Mutating a minibinder against a DUF930 protein

The target, a DUF930 domain-containing protein from Hyphomicrobiales, or possibly one domain of it: MKYASCPFAAGFIYIIATTNVFAINALETQQLEQLDTQTRLEQRCDIEAMERLHKDTKWSPDKVLAYAYSDPKTGHHSIKAEGAAFRAKGKWYHLSYNCIAEDNHITIKSFDYKIGKLIPRKNWEKHYLVP

The starting binder, 63 residues in three helices: MNILYGLIVSKTEYLLLKRARKEGNPKAYEKIKKISEYLEKEFKDDIEVQQKFIKALNEVLKQ

The two are predicted to dock like this:
Amino acid sequence: MKYASCPFAAGFIYIIATTNVFAINALETQQLEQLDTQTRLEQRCDIEAMERLHKDTKWSPDKVLAYAYSDPKTGHHSIKAEGAAFRAKGKWYHLSYNCIAEDNHITIKSFDYKIGKLIPRKNWEKHYLVP
Amino acid sequence: MNILYGLIVSKTEYLLLKRARKEGNPKAYEKIKKISEYLEKEFKDDIEVQQKFIKALNEVLKQ
Repeated sequence: MKYASCPFAAGFIYIIATTNVFAINALETQQLEQLDTQTRLEQRCDIEAMERLHKDTKWSPDKVLAYAYSDPKTGHHSIKAEGAAFRAKGKWYHLSYNCIAEDNHITIKSFDYKIGKLIPRKNWEKHYLVP
Repeated sequence: MNILYGLIVSKTEYLLLKRARKEGNPKAYEKIKKISEYLEKEFKDDIEVQQKFIKALNEVLKQ
């Protein structure tokens, strides 16, 4: 539930600053916490990519692969995935993202992305992209 | 939100396909395609299946 934009009625105005990052729910947190710390970071950043694409675009991605065209560059709490891809409605698209998380690898500090072109189906197998 | 199912499956598919390429297994992609299609149609919203994929991913990572 978002607390955005209520009519003024009770003498209080709540200004809710929307962030460009998502908070995940308790089930997602529990599932991520079962993963080793590096895999947790990777999965959490991919979740953020899917949520941001869903929020910002007409697509509702159901898969992200950070390793499609190149290995991501990783720090202790960061991932730069220049060769990523996302799937939406049975098609894969180029994606790049920069993701920084807190030490728990659950809370995202910052996330930026760029969408690329449709990936031709003939290229999916060699880039590990399953329809 | 069933986001984790798709992501865990994608990582698992990547790891399996990368290993299959290293081992010269030309049938792996078609097999993984069929399995993925079946699981998406039957189980993508199933939390119990998601837990099994998390366990499987952890096993693959230990190898």

Binder helix 1 lies along the site, running from the target's Ile47 and Met50 past its Leu65 and Tyr67 to its Tyr128. Helix 2 meets the target's Lys63, Arg87 and C-terminal loop, while helix 3 rests near the target's Gln31, Gln34 and Leu35. Every structure and binding effect here comes from calculation, not experiment.

1. What does p.Ile3Phe/p.Leu4Asn, at the start of binder helix 1, do? Result: Predicted affinity decreases. Binder Phe3 keeps the target's Ile47 but trades its Met50 for Glu28, and Asn4 gives up leucine's packing against target Gln31 and Leu32. The binder also shifts in the site. Lost nonpolar contact is a plausible cause, though neither mutation can be blamed alone.

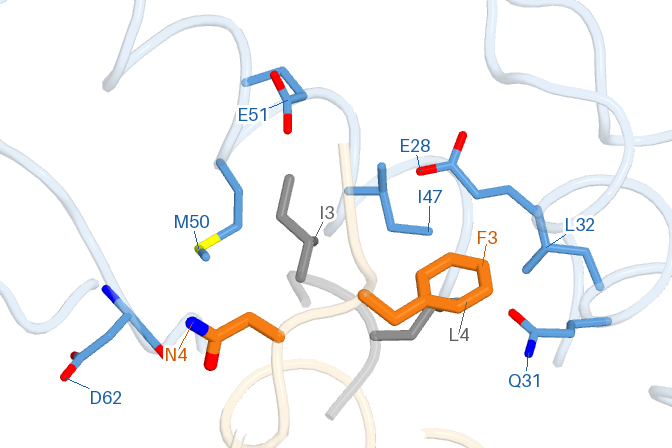
The site of p.Ile3Phe/p.Leu4Asn, with old side chains gray, new ones orange, and target residues including Glu28, Gln31, Leu32, Ile47 and Met50 blue. Here and below, any dashes link polar atoms that lie close in one sampled model; the description keeps to bonds found in a majority of the models.

2. How does the starting design respond to p.Tyr14Phe/p.Ile47Lys/p.Ala56Val? Result: It ranks about the same, and the mutations are not kept. Binder Phe14 lies against the target's Leu65, Tyr67 and Tyr128, just as tyrosine does. In helix 3, neither Lys47 nor Val56 of the binder holds a lasting contact with the target.

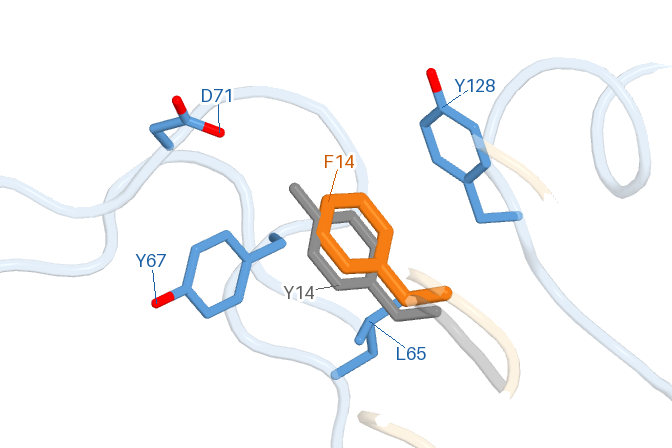
The p.Tyr14Phe mutation among target Leu65, Tyr67, Asp71 and Tyr128.

3. And p.Tyr14Phe by itself? Result: This design is predicted to bind better and becomes the best design so far. The ring keeps the same neighbours, so its contacts do not explain the gain. Perhaps this largely nonpolar patch suits a ring with no hydroxyl to strip of water. The comparison also suggests that one or both helix 3 mutations in step 2 cancel the benefit.

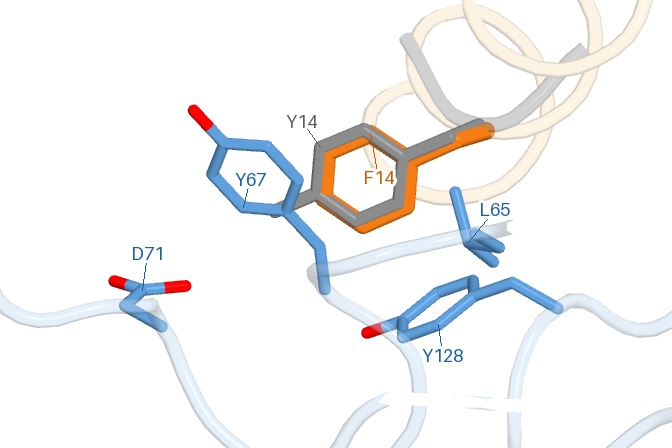
Target Leu65, Tyr67, Asp71 and Tyr128 around p.Tyr14Phe.

4. What follows from p.Leu17Met/p.Glu40Asp, in helices 1 and 2? Result: Computed binding goes down. Binder Met17 keeps the target's Tyr128 and adds its Val130, but Asp40 loses glutamate's salt bridges to target Lys63 and Arg87, probably because it is a carbon shorter. Binder Phe14 also comes off target Leu65. Either mutation could carry the cost.

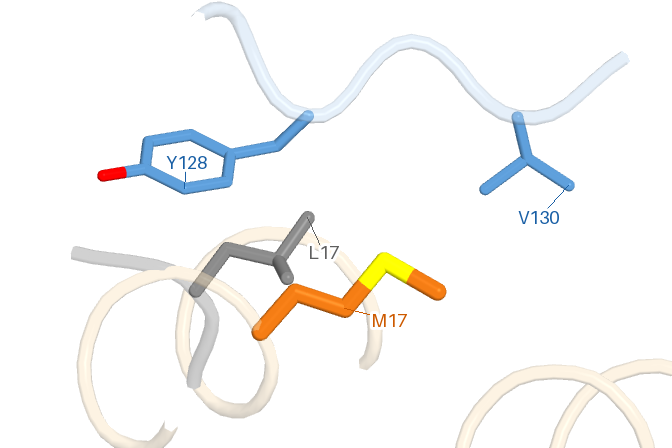
The p.Leu17Met mutation beside target Tyr128 and Val130.

5. Where does p.Leu7Val/p.Asn58Ile, in helices 1 and 3, leave the design? Result: It ranks higher, and both mutations are carried forward. Binder Val7 retains the target's Asp46, Ile47 and Met50, and exchanges its Val64 for Gln43. At binder position 58, hydrogen bonds to the backbone of target Gln34 and Asp36 give way to packing on Gln31 and Gln34, with Leu35 retained. A nonpolar side chain may suit that leucine and the glutamine stems, but the credit belongs to the pair.

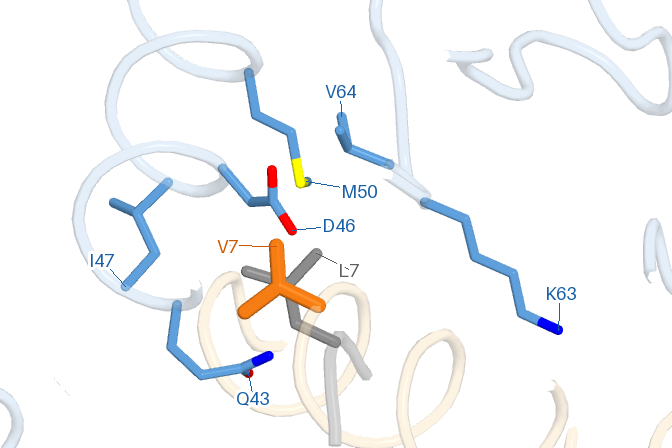
The p.Leu7Val mutation with target Gln43, Asp46, Ile47, Met50 and Val64.

6. What happens with p.Gly6Phe/p.Arg21Lys, at opposite ends of helix 1? Result: The design is inferior by the score. Binder Gly6 only grazes the target strand from Asp62 to Val64, whereas Phe6 presses on Asp62. Binder Lys21 loses arginine's hydrogen bonds to target Tyr128 and to the backbone of Glu125 and Lys126. This step alone cannot tell us which change matters.

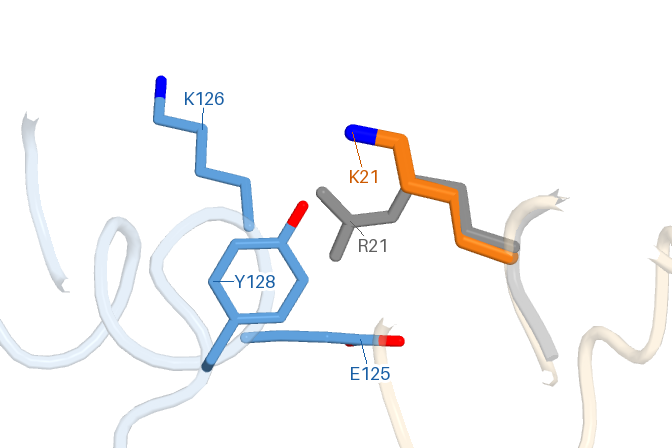
The p.Arg21Lys mutation near target Glu125, Lys126 and Tyr128.

7. What about p.Gly6Phe/p.Glu37Asp/p.Glu59Lys, one mutation in each helix? Result: Predicted affinity decreases sharply. Binder Phe6 meets target Met50 and Asp62, and its neighbour Val7 loses target Gln43, as it does in step 6. Binder Asp37 and Lys59 have no stable partner on the target, so the contacts leave the size of the drop unexplained.

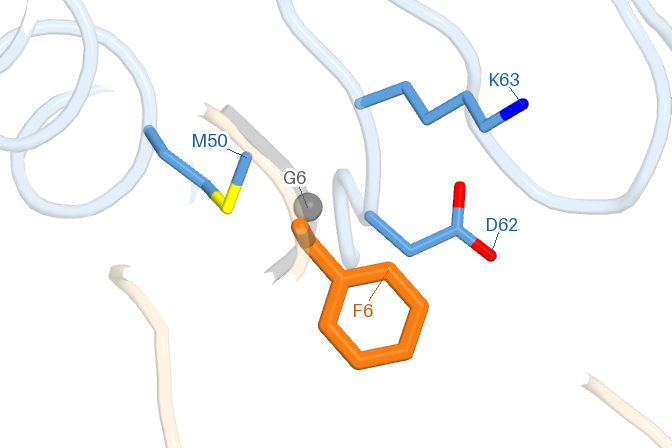
Target Met50, Asp62 and Lys63 around p.Gly6Phe.

8. How does p.Ile3Lys/p.Glu40Met fare? Result: Computed binding is essentially unchanged, and neither mutation is kept. Binder Lys3 leaves target Met50 but stays against Ile47 and Glu51 and forms a salt bridge with Glu28. Binder Met40 gives up the salt bridge to target Arg87 and rests on Asp62 and Lys63 instead. A gain and a loss may cancel, or both effects may be small.

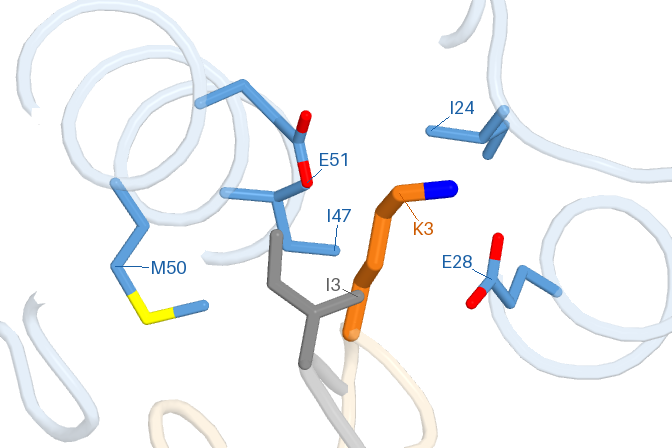
The p.Ile3Lys mutation with target Ile24, Glu28, Ile47, Met50 and Glu51.

9. What does p.Ile54Ser do in helix 3? Result: The design is predicted to bind worse. Both side chains merely brush target Gln31, but binder Gln51 loses its hydrogen bond to that residue. Isoleucine may help hold helix 3 in place in a way that small, polar serine cannot. A residue with little direct contact can still matter.

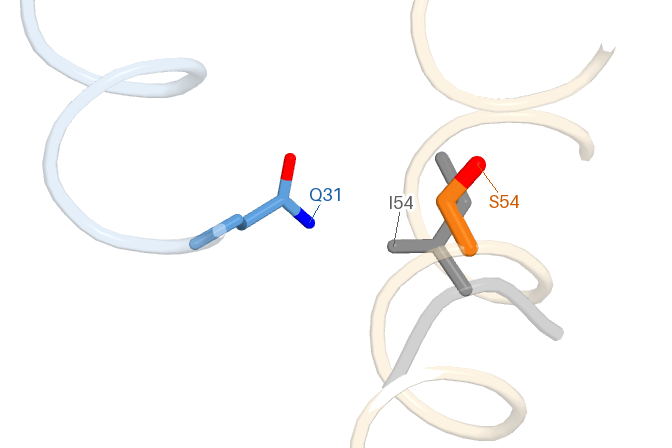
The p.Ile54Ser mutation next to target Gln31.

10. What is the effect of p.Gly6Phe alone? Result: The design ranks lower. Once again binder Phe6 lies against target Asp62 while Val7 parts from target Gln43. The ring is now shown to be sufficient for a predicted loss. Its bulk probably disturbs the seating of helix 1, and a carboxylate is a poor partner for a nonpolar ring.

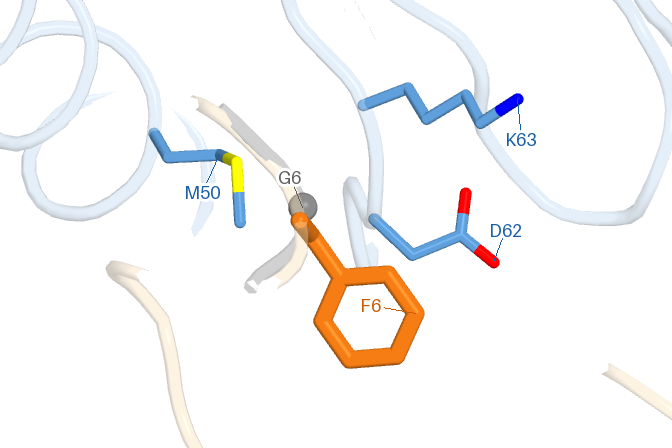
The p.Gly6Phe mutation beside target Met50, Asp62 and Lys63.

11. And p.Arg21Lys alone? Result: Predicted affinity holds about level, and the best design so far keeps its arginine. Binder Lys21 only skims target Tyr128 and makes none of arginine's hydrogen bonds to Glu125, Lys126 or Tyr128. Those bonds seem to add little, perhaps because water can replace them. Together with step 10, this points to binder Phe6 as the source of the loss in step 6.

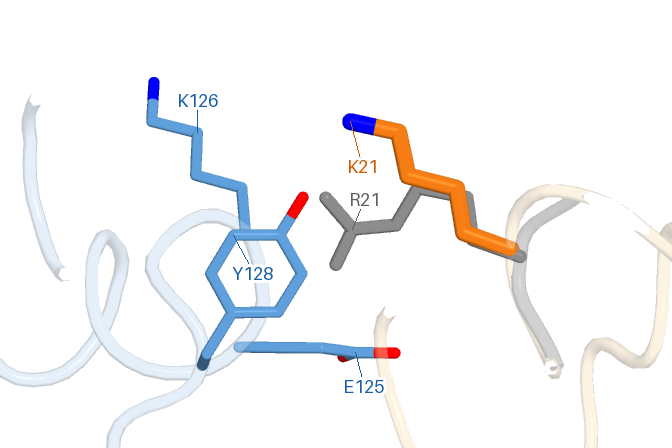
Target Glu125, Lys126 and Tyr128 around p.Arg21Lys.

12. What comes of p.Met1Lys/p.Phe14Tyr/p.Ile58Met? Result: Computed binding goes down steeply. Binder Tyr14 lacks phenylalanine's contact with target Leu65, and Met58 abandons the target's Gln31, Gln34 and Leu35. The whole binder moves, with its N-terminal Lys1 making a backbone hydrogen bond to target Gln31. Restoring tyrosine undoes step 3 and probably contributes, but the shares cannot be separated.

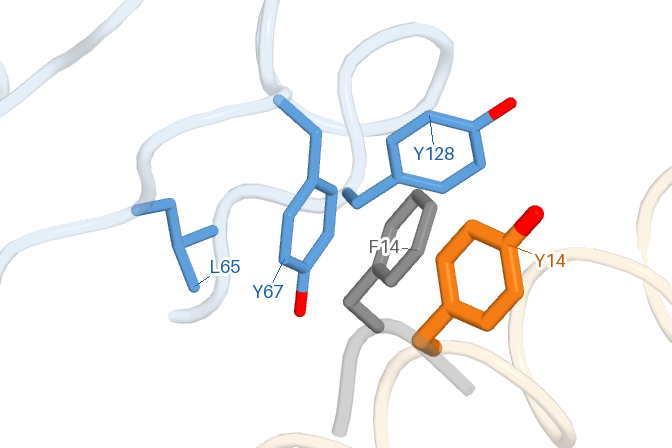
The p.Phe14Tyr mutation among target Leu65, Tyr67 and Tyr128.

13. How does p.Glu40Met/p.Ile47Glu compare with the best design so far? Result: The two are about equal by the score, so the pair is set aside. Binder Met40 again swaps the salt bridge with target Arg87 for packing on Asp62 and Lys63, and binder Ser36 gains a hydrogen bond to that lysine. These contacts may make up for the lost charge pair. Binder position 47 stays clear of the target with either side chain.

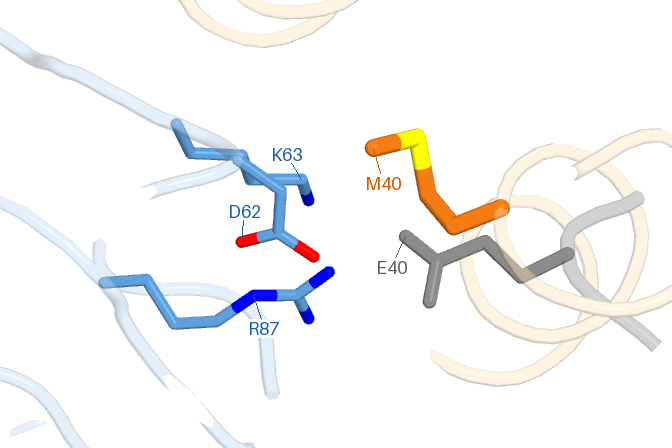
The p.Glu40Met mutation with target Asp62, Lys63 and Arg87.

14. What do we get from p.Ile3Lys/p.Arg21Lys/p.Ile47Glu? Result: Predicted affinity increases, making this the best design so far. Binder Lys3 preserves the packing on target Ile47, Met50 and Glu51, and adds salt bridges to Glu28 and Glu51 and a hydrogen bond to the Ala23 backbone. Binder Lys21 touches target Tyr128 and bonds to the Lys126 backbone, while binder Glu47 remains off the interface. Lys3, with a nonpolar stem and a charged tip, is the likeliest contributor. Still, each mutation has also appeared in a neutral step, so only the combination can be credited.

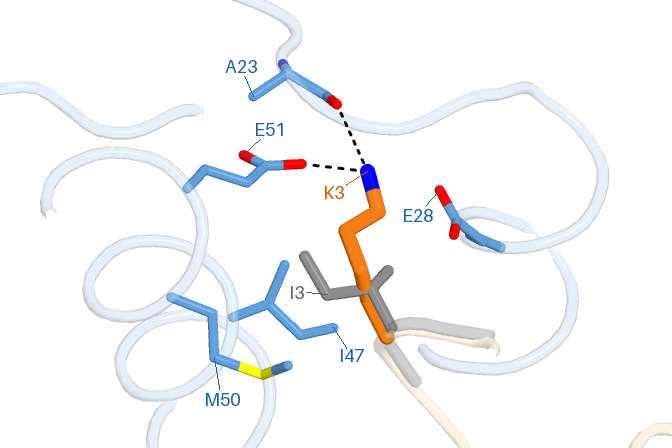
Target Ala23, Glu28, Ile47, Met50 and Glu51 around p.Ile3Lys.

15. What does p.Lys62Arg do at the end of helix 3? Result: The ranking hardly moves, and lysine stays. Binder Arg62 forms a hydrogen bond to the backbone of target Gln34, which lysine scarcely reaches. A bond at the rim of an interface competes with water, which may be why it earns so little.

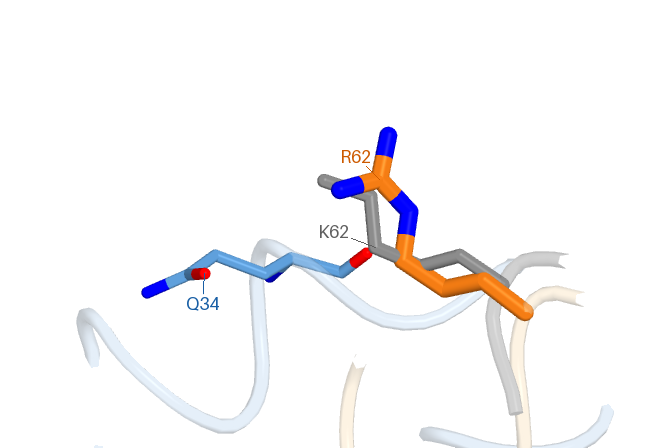
The p.Lys62Arg mutation next to target Gln34.

16. How does helix 1 take p.Val9Phe/p.Ser10Gln/p.Leu17Lys? Result: The design is predicted to bind far worse. Binder Phe9 stays at the fringe near target Lys63, and Lys17 still lies on target Tyr128. Binder Gln10 reaches further than serine, packing on target Leu65 and Trp92 and bonding to the Tyr128 backbone. Meanwhile, binder Glu13 loses the target's Lys63 and Val130, and Val7 loses target Met50. The new side chains may displace more valuable contacts than they make.

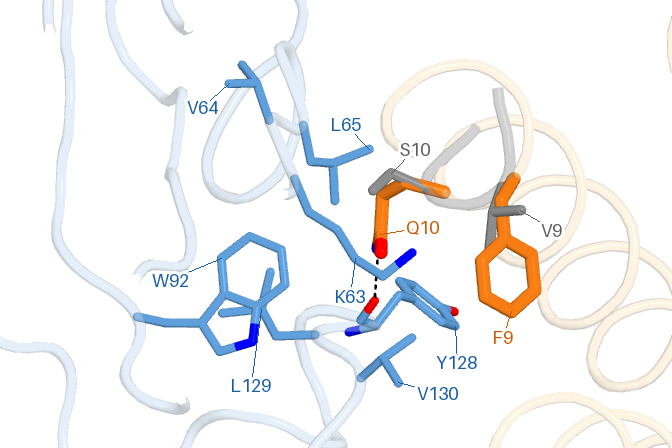
The p.Val9Phe/p.Ser10Gln mutations with target residues including Lys63, Leu65, Trp92, Tyr128 and Val130.

17. What happens with p.Ile8Asn/p.Lys33Val, in helices 1 and 2? Result: The design ranks far lower. Binder Asn8 keeps the backbone hydrogen bond with target Gln43, and Val33 stays on target Pro131 while removing a positive charge near target Arg121. Binder Leu4 loses target Ile47, but that hardly explains so large a fall. Asparagine and valine both favor helices less than the residues they replace, so the binder's own fold may suffer.

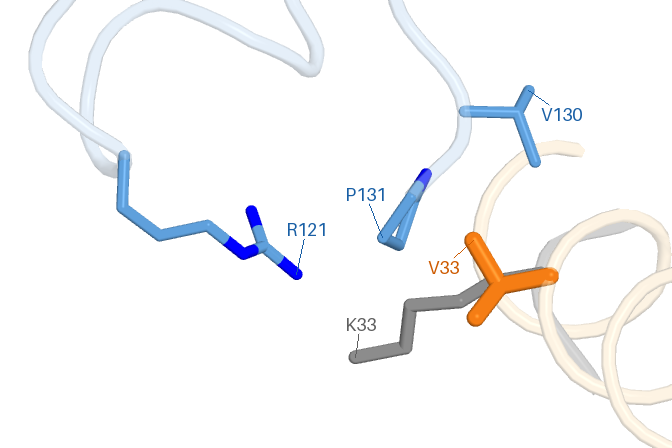
The p.Lys33Val mutation near target Arg121, Val130 and Pro131.

The best design overall comes from step 14 and carries p.Ile3Lys/p.Leu7Val/p.Tyr14Phe/p.Arg21Lys/p.Ile47Glu/p.Asn58Ile. It ranks far higher than the start, and its interface is predicted with confidence.

Its sequence: MNKLYGVIVSKTEFLLLKRAKKEGNPKAYEKIKKISEYLEKEFKDDEEVQQKFIKALIEVLKQ

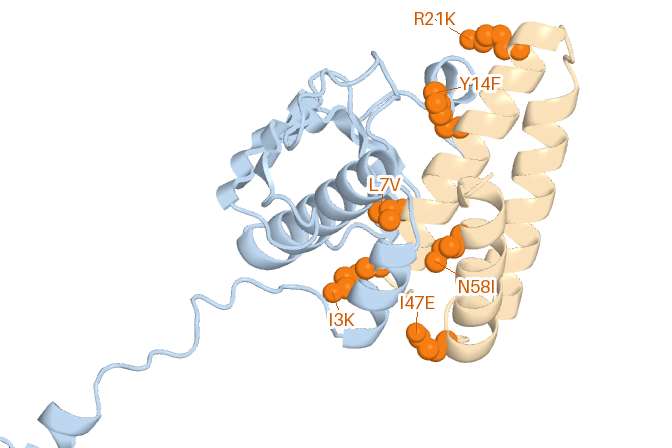
The whole final complex, with the target pale blue, the binder pale orange and the side chains that differ from the start as orange spheres.

So what does this target want from a binder? The predictions favor phenylalanine over tyrosine at binder position 14, against target Leu65, Tyr67 and Tyr128, and this is the one gain traced to a single mutation. As a pair, they favor compact, branched nonpolar residues at binder positions 7 and 58, facing target Ile47 and Met50 in the first case and Leu35 in the second. Alongside binder Lys21 and Glu47, they favor lysine at position 3, which can cross the nonpolar patch to reach target Glu28 and Glu51.

The favored design also retains salt bridges from binder Lys11, Glu13 and Glu40 to target Glu42, Lys63 and Arg87, respectively, and keeps binder Leu17 and Tyr29 on the target's C-terminal loop. Binder positions 21 and 62 accept either lysine or arginine, and position 40 appears to tolerate methionine.

The predictions disfavor a bulky ring in place of binder Gly6 and serine in place of Ile54. With less certainty, because these come in groups, they disfavor polar replacements for binder Leu4, Ile8 and Leu17, larger residues at positions 9 and 10, aspartate at 40 and methionine at 58. An added contact does not by itself raise predicted affinity, so always ask what the new side chain displaces.